# Tuning a nanobody against a Chitinophagaceae HMA domain-containing protein

The target is an HMA domain-containing protein from Chitinophagaceae: MKVRHIVCYIMASIAILCCYSCKKTDANREDEIIATGIKEIKLPQQYNWLVVLPGLGCRGCIQEAEAFMKTYVEKPNIMFVLTKVQSMKILEQKVGKTLHDRQNVYIDKQGYFDIPTNNTIYPCIVQLDNGKPVQHQFQSPANGQAFQLLKTKIE

The starting nanobody, numbered sequentially along the chain: QVQLQESGGGLVQAGGSLRLSCTVSGRIYGNNAMGWFRQAAGKGREFVAAMNWGNGNTYHTDSVKGRFTISKDSAKNTMYLQMNSLKPEDTAVYYCAHGYNPILSESDSDYDNWGQGTQVTVSS

Computed backbone of the complex, before any changes:
Amino acid sequence: MKVRHIVCYIMASIAILCCYSCKKTDANREDEIIATGIKEIKLPQQYNWLVVLPGLGCRGCIQEAEAFMKTYVEKPNIMFVLTKVQSMKILEQKVGKTLHDRQNVYIDKQGYFDIPTNNTIYPCIVQLDNGKPVQHQFQSPANGQAFQLLKTKIE
Amino acid sequence: QVQLQESGGGLVQAGGSLRLSCTVSGRIYGNNAMGWFRQAAGKGREFVAAMNWGNGNTYHTDSVKGRFTISKDSAKNTMYLQMNSLKPEDTAVYYCAHGYNPILSESDSDYDNWGQGTQVTVSS
């Protein structure tokens, strides 16, 4: 096999890797926004999970996230972030009891966790290790078991 | 609604001490943050110290650490800023602030209710 053919395969492999990298742009952007938001709010290292609930978006998905929060807000290792807040009055009407005297609820009025990707309308579950995000997933029609899986990891 | 009123400002010589009070009317929840900011003439408002109302955790900016102590009296619904070893550069209007989030922010935009301010003047 001639050296010229080996160089062609290497160059073709590099081109494929570049295309691969372009297809991951939204995932990289989500990772960066989550990490930056954690730093901006100075999230304590005690949390193993971050659950982001948008105030606007996929209604069914958001309702699942709200039900999860109402059940699990007492768990000390989960931080709940309420983003896309339209008004404090509306928020109090929706989740009032779960806001008061809870150290693990953050109201994201600055939009640190408003993720401007195709997933912006879905609740986000972030796994943390020593305060650093390890992975994230969204509760969506295409990923409808995300909160059910989380329940098995925290019970 | 949460309303805040500062008191205890005044004129003091360098090296002296002063205690500011912030009396709060309205309900403060244990997951709320309370803070002190200051604004020198011609400057922007800057963070001084904050505390988590329920768990008592505190955070001080580096320039006041060891000299200023934030504290509270829950029975009186009052927050304090004990200021020791005062310097001329501490001269400012001091504001107390209240926020609904439990995390102690240095950004004034993360606080929801503000007092009117009290002047502290430190003479050489």

Every structure and binding change here is a computational prediction, unconfirmed by measurement.

## Round 1: S109P

With S109P, the binder is predicted to be comparable to the starting design, which remains the parent. This CDR3 position hydrogen-bonds to target Q110 through its backbone. Proline keeps that bond and adds packing against Q110, but binder N55 loses its hydrogen bond to target Q103, so gain and loss may cancel.

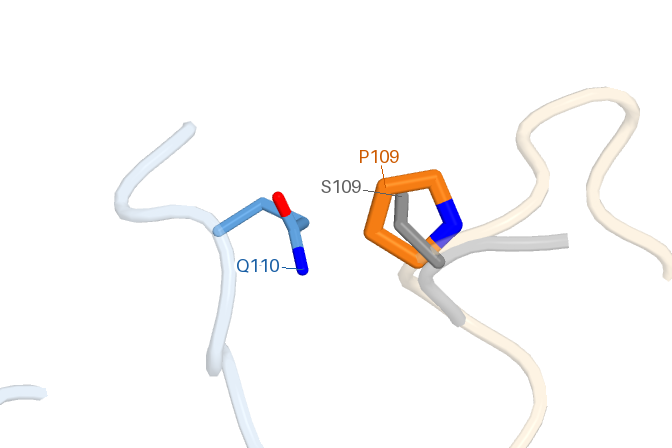
S109P beside target Q110, with the old side chain gray, the new one orange and target residues blue. These views use one predicted model apiece and draw its polar contacts as dashes; only those that persist from model to model count as bonds in the text.

## Round 2: Y100L + S109A

Relative to the parent, Y100L + S109A is predicted to favor complex formation. In CDR3, Y100 had no steady contact, while leucine just grazes target M88 and K109. Alanine keeps the backbone bond to target Q110, again suggesting that the serine hydroxyl is dispensable. These small changes don't explain the gain or say which mutation supplies it. Both carry forward.

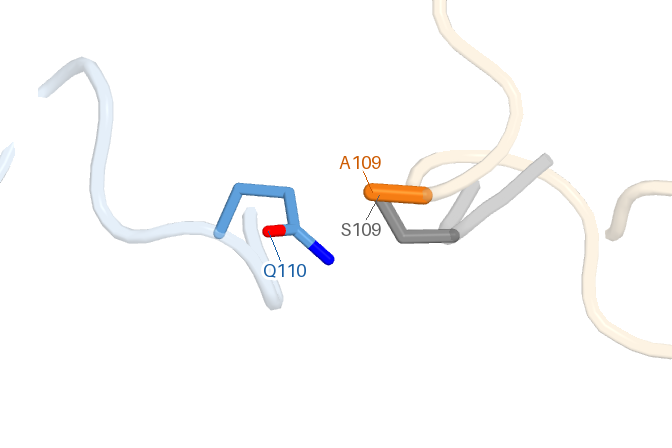
S109A beside target Q110.

## Round 3: N101S

The computed verdict on N101S is reduced binding. In the parent, CDR3's N101 packs against target Y106 and I107 and hydrogen-bonds to the I107 backbone. The variant has no reliable docked arrangement. The shorter serine may fall short of that backbone, with nothing in this version of the loop to compensate. The parent stays.

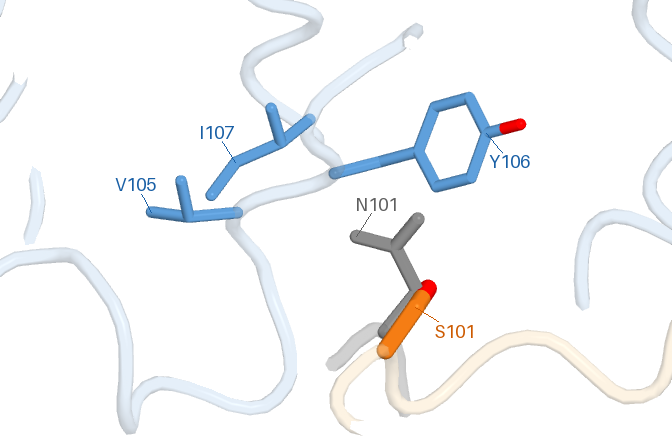
N101S with target V105, Y106 and I107.

## Round 4: N31Y + E106Y

Carrying N31Y + E106Y, the binder is expected to interact far more weakly than the parent, and the pair is dropped. In CDR1, N31 hydrogen-bonds to the target backbone at L99, H100 and R102. In CDR3, E106 forms a salt bridge with target K42. Tyrosines replace both the compact amide and the negative charge, and no convincing complex emerges. Either loss could be responsible.

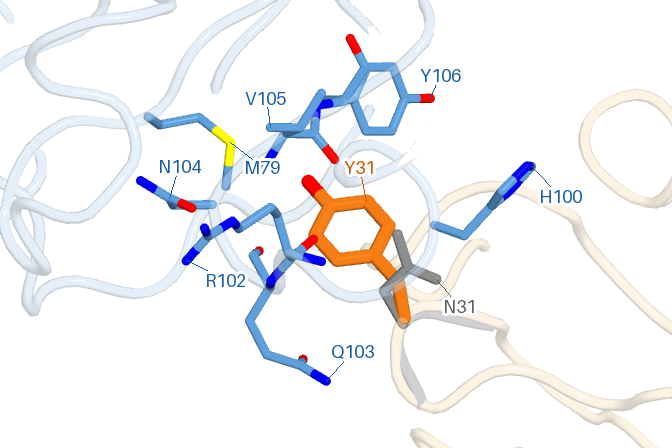
N31Y with the target stretch around H100, R102 and Q103.

## Round 5: N52Q + I103M

Given N52Q + I103M, predicted binding drops sharply, so the parent stands. CDR2's N52 hydrogen-bonds to target Q103, and CDR3's I103 nestles against target I41, K42, L43, P44 and Y106. Both replacements keep the general chemistry but are longer and more flexible. The variant's placement is uncertain, perhaps because reach and shape matter at one or both sites.

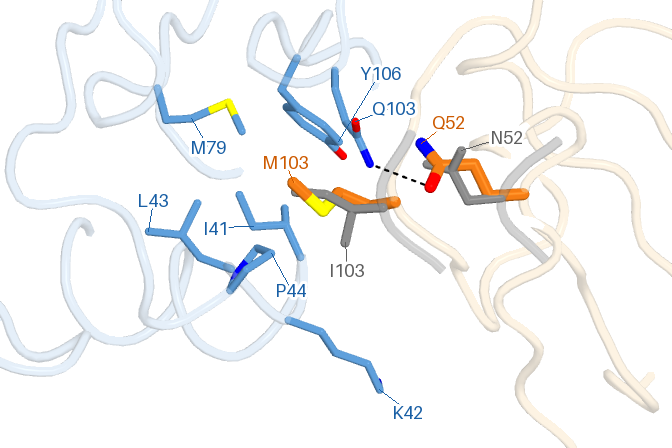
N52Q + I103M with target I41, K42, P44, Q103 and Y106.

## Round 6: N31G + P102L

The binder with N31G + P102L is predicted to be much weaker than the parent and is set aside. Glycine removes the side chain that N31 offers to the target backbone. Leucine replaces a CDR3 proline that rests on target Q103 and probably stiffens the loop. With no dependable model of the complex, these effects can't be separated.

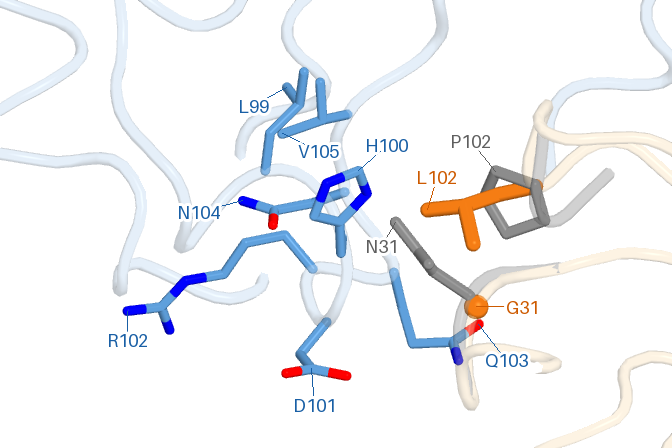
N31G + P102L with target residues L99 through V105.

## Round 7: N31Y + A109H

N31Y + A109H seems to strongly disfavor the modelled complex, and neither mutation is kept. Tyrosine again displaces the amide that bonds to the target backbone, while histidine adds bulk where A109 bonds to target Q110. The variant finds no clear binding mode. N31 is a recurring suspect, though histidine may contribute.

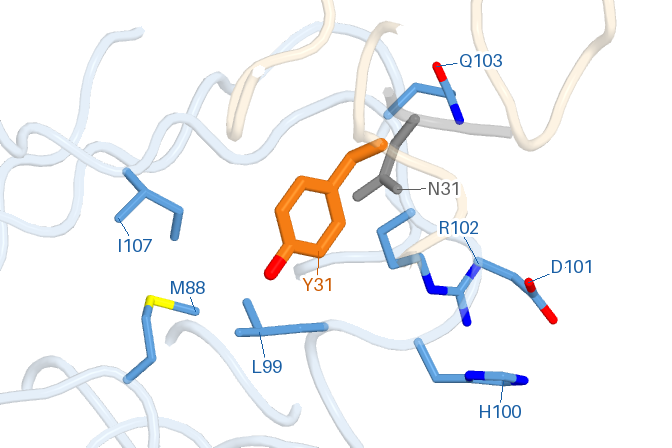
N31Y with target L99, H100, D101, R102 and Q103.

## Round 8: Y29N

The predicted verdict on Y29N is improved binding. The CDR1 tyrosine packed against target H100, whereas asparagine makes no lasting contact. Binder I103 also stops packing against target K42. Lost contacts don't explain an improvement, but the aromatic ring appears unnecessary. This becomes the parent.

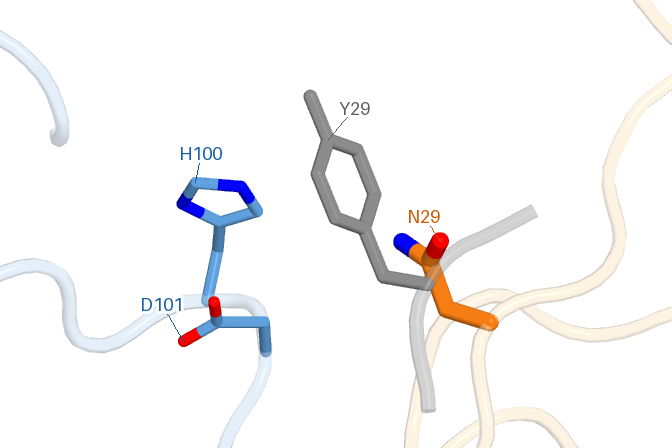
Y29N near target H100 and D101.

## Round 9: L100H + S105H + D110N

With L100H + S105H + D110N, all in CDR3, the computed interaction is far weaker than the parent's. Histidine at binder position 100 loses leucine's faint touch on target H100. Where S105 only brushed target E40 and Y112, histidine packs against target I41 and Y106 and hydrogen-bonds to the latter. N110 keeps a hydrogen bond to target Y112 but loses aspartate's packing and charge. The new contacts evidently don't offset the combined cost, and the parent stays.

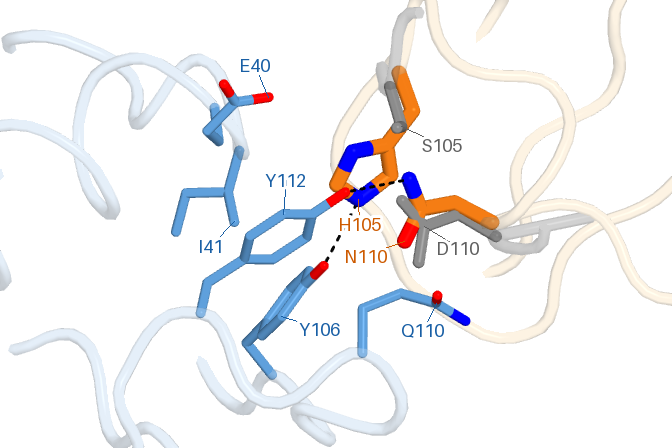
S105H + D110N with target E40, I41, Y106, Q110 and Y112.

## Round 10: L104F

Predicted binding falls steeply with L104F. This CDR3 leucine lightly touched target I41 and K42. Phenylalanine instead packs against target P44 and M79, and the binder shifts. CDR1 gains contacts with target H100, but binder G30 and N31 lose theirs with target Q103, and binder Y59 no longer packs against target K42. In this loop, the ring seems to find room at the expense of established contacts. It is not kept.

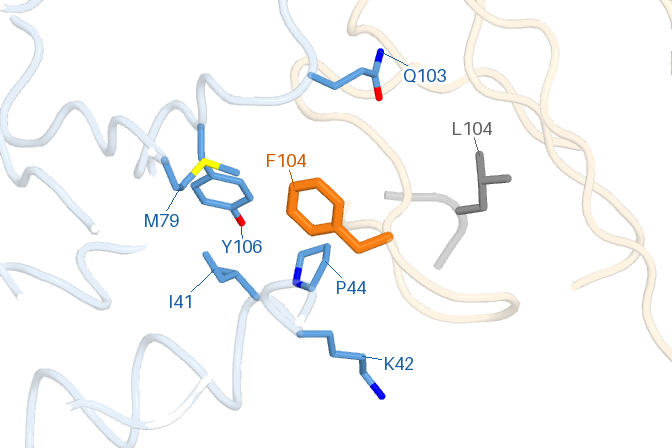
L104F with target I41, K42, P44 and M79.

## Round 11: S105P

The binder with S105P is modelled as roughly equal to the parent, which is retained. Serine skimmed target E40 and Y112, and proline skims only E40. The site appears to tolerate a small, rigid residue with no hydroxyl.

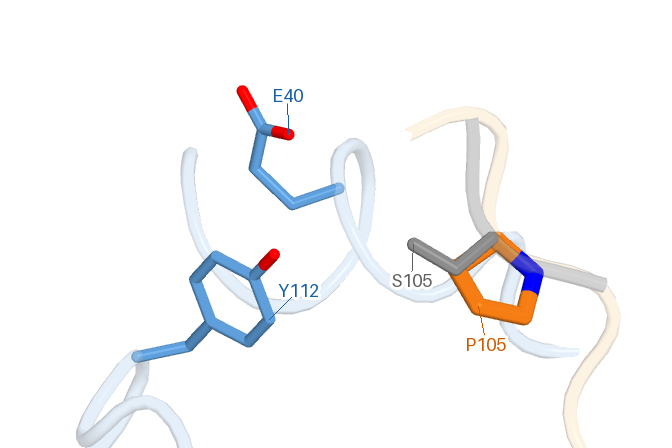
S105P near target E40 and Y112.

## Round 12: Y59V + D110Y

Relative to the parent, Y59V + D110Y is expected to strongly disfavor complex formation. CDR2's Y59 packs against and hydrogen-bonds to target K42, and binder D110 does the same with target Y112. Valine lacks tyrosine's reach and hydroxyl, while tyrosine puts a large neutral ring in place of a small acid. No trustworthy complex results, and the pair is discarded.

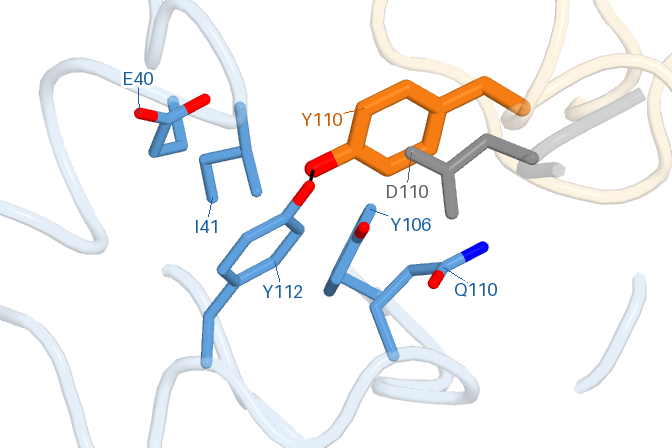
D110Y with target Q110, Y112 and nearby residues.

## Round 13: I103K

The computed verdict on I103K is greatly reduced binding. Binder I103 sits against the greasy side chains of target I41 and Y106, and with lysine the binder has no well-defined placement. Burying a positive charge there, close to target K42, is probably costly. The parent stays.

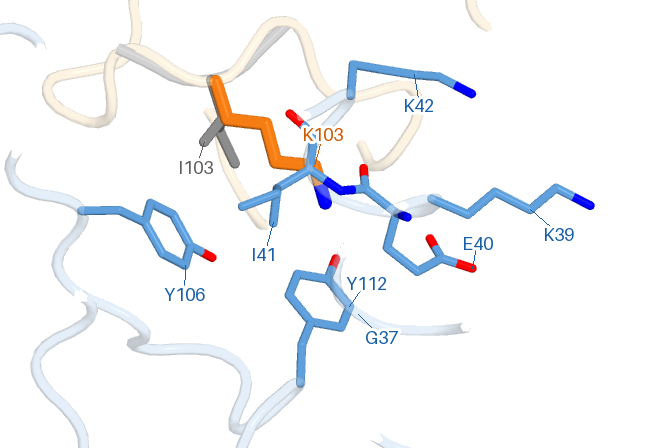
I103K with target I41, K42 and Y106.

## Round 14: N101S + I103V + S105P

Carrying N101S + I103V + S105P, the binder is predicted to interact far more strongly than the parent. S101 gives up asparagine's contacts with target I107 but still packs against target Y106. V103 keeps the hydrophobic contact with target I41 and Y106, and P105 sits lightly at the edge. Nearby, binder P102 now packs against target Y106, while binder L104 gains a backbone-to-backbone hydrogen bond with target I41 and packs against K42.

Alone, N101S was predicted to hurt and S105P to change little, and I103V is untested by itself. Together, smaller side chains and a stiffer backbone may let CDR3 settle closer. All three enter the new parent.

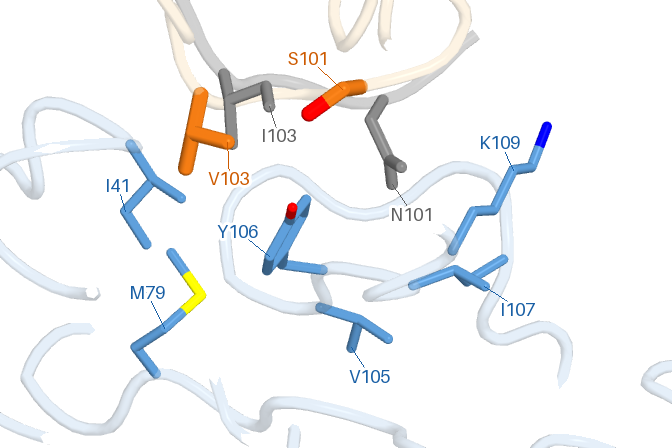
N101S + I103V with target I41, Y106 and I107.

## Round 15: T58A + L104F

Given T58A + L104F, predicted binding rises, and both are kept. CDR2 position 58 makes no steady contact before or after. F104 retains the backbone bond to target I41 and the packing against K42, and adds a backbone hydrogen bond to K42. Binder E106 gains a backbone-to-backbone bond with target E40, and framework F47 now packs against target K42. In exchange, binder P102 and E106 stop packing against target Y106 and K42 respectively, and binder A109 loses its bond to target Q110.

The remodelled CDR3 may accommodate the ring that shifted the binder in round 10, although T58A could also contribute.

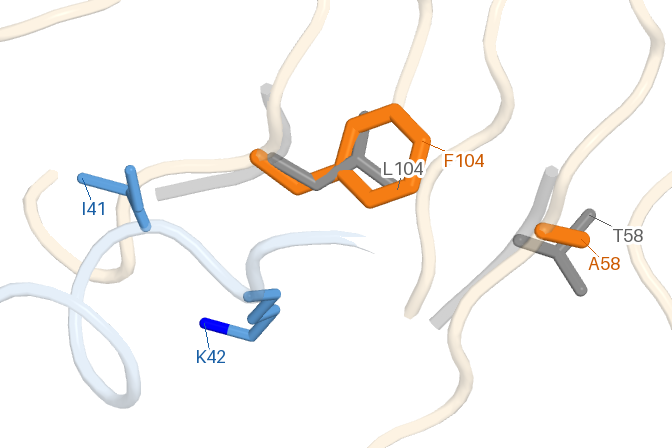
T58A + L104F, with target I41 and K42.

## Round 16: N31Y + P105N

With N31Y + P105N, the binder is predicted to be much weaker than the parent, which stands. N31 was bonding to the backbone of target H100 and packing against D101, R102 and Q103. Binder P105 touched the target only lightly but may have braced CDR3. The variant yields no credible docking, and either mutation could be the cause.

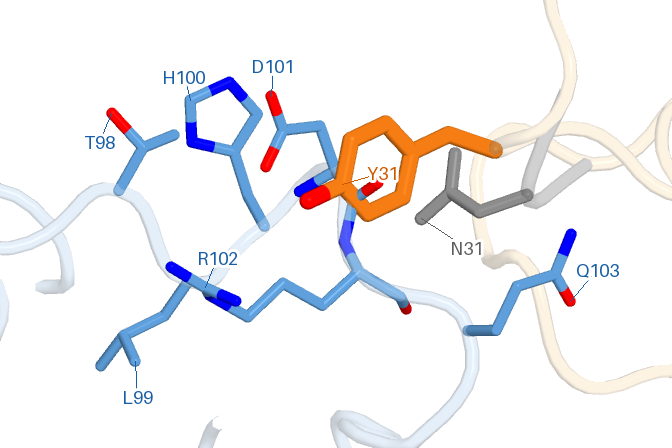
N31Y with target residues T98 through Q103.

## What this target wants

The best design comes from round 15 and is predicted to bind far better than the start, with a confidently modelled interface. It carries Y29N + T58A + Y100L + N101S + I103V + L104F + S105P + S109A.

Its sequence is: QVQLQESGGGLVQAGGSLRLSCTVSGRINGNNAMGWFRQAAGKGREFVAAMNWGNGNAYHTDSVKGRFTISKDSAKNTMYLQMNSLKPEDTAVYYCAHGLSPVFPESDADYDNWGQGTQVTVSS

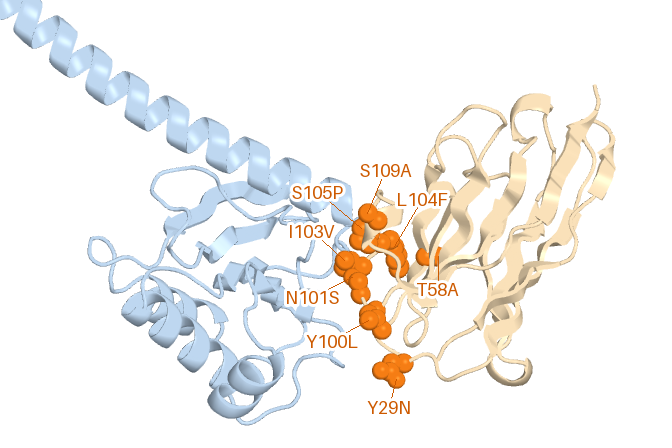
The final complex, with the target pale blue, the binder pale orange and the mutated side chains as orange spheres.

The predictions favor compact polar contacts around target H100 to Q103. Binder G30, N52 and N55 hydrogen-bond to Q103, binder P102 packs against it, and binder N31 bonds to the H100 backbone. Every variant replacing N31 fared much worse in the models, though each carried a second mutation.

Against target I41 and Y106, they favor a branched hydrophobic residue at binder position 103, flanked by S101 and P105 as a set. The backbone of binder F104 and E106 then bonds along target E40 to K42. Target K42 is met by the aromatic rings of binder F47, Y59 and F104 and the negative charge of E106, while the small, acidic binder D110 holds target Y112.

The models argue against lysine at binder position 103, and against combinations that remove the polar side chains at 31, 59, 106 or 110. They also caution against judging CDR3 mutations in isolation: N101S and L104F were each predicted to weaken binding alone, yet both belong to the best design.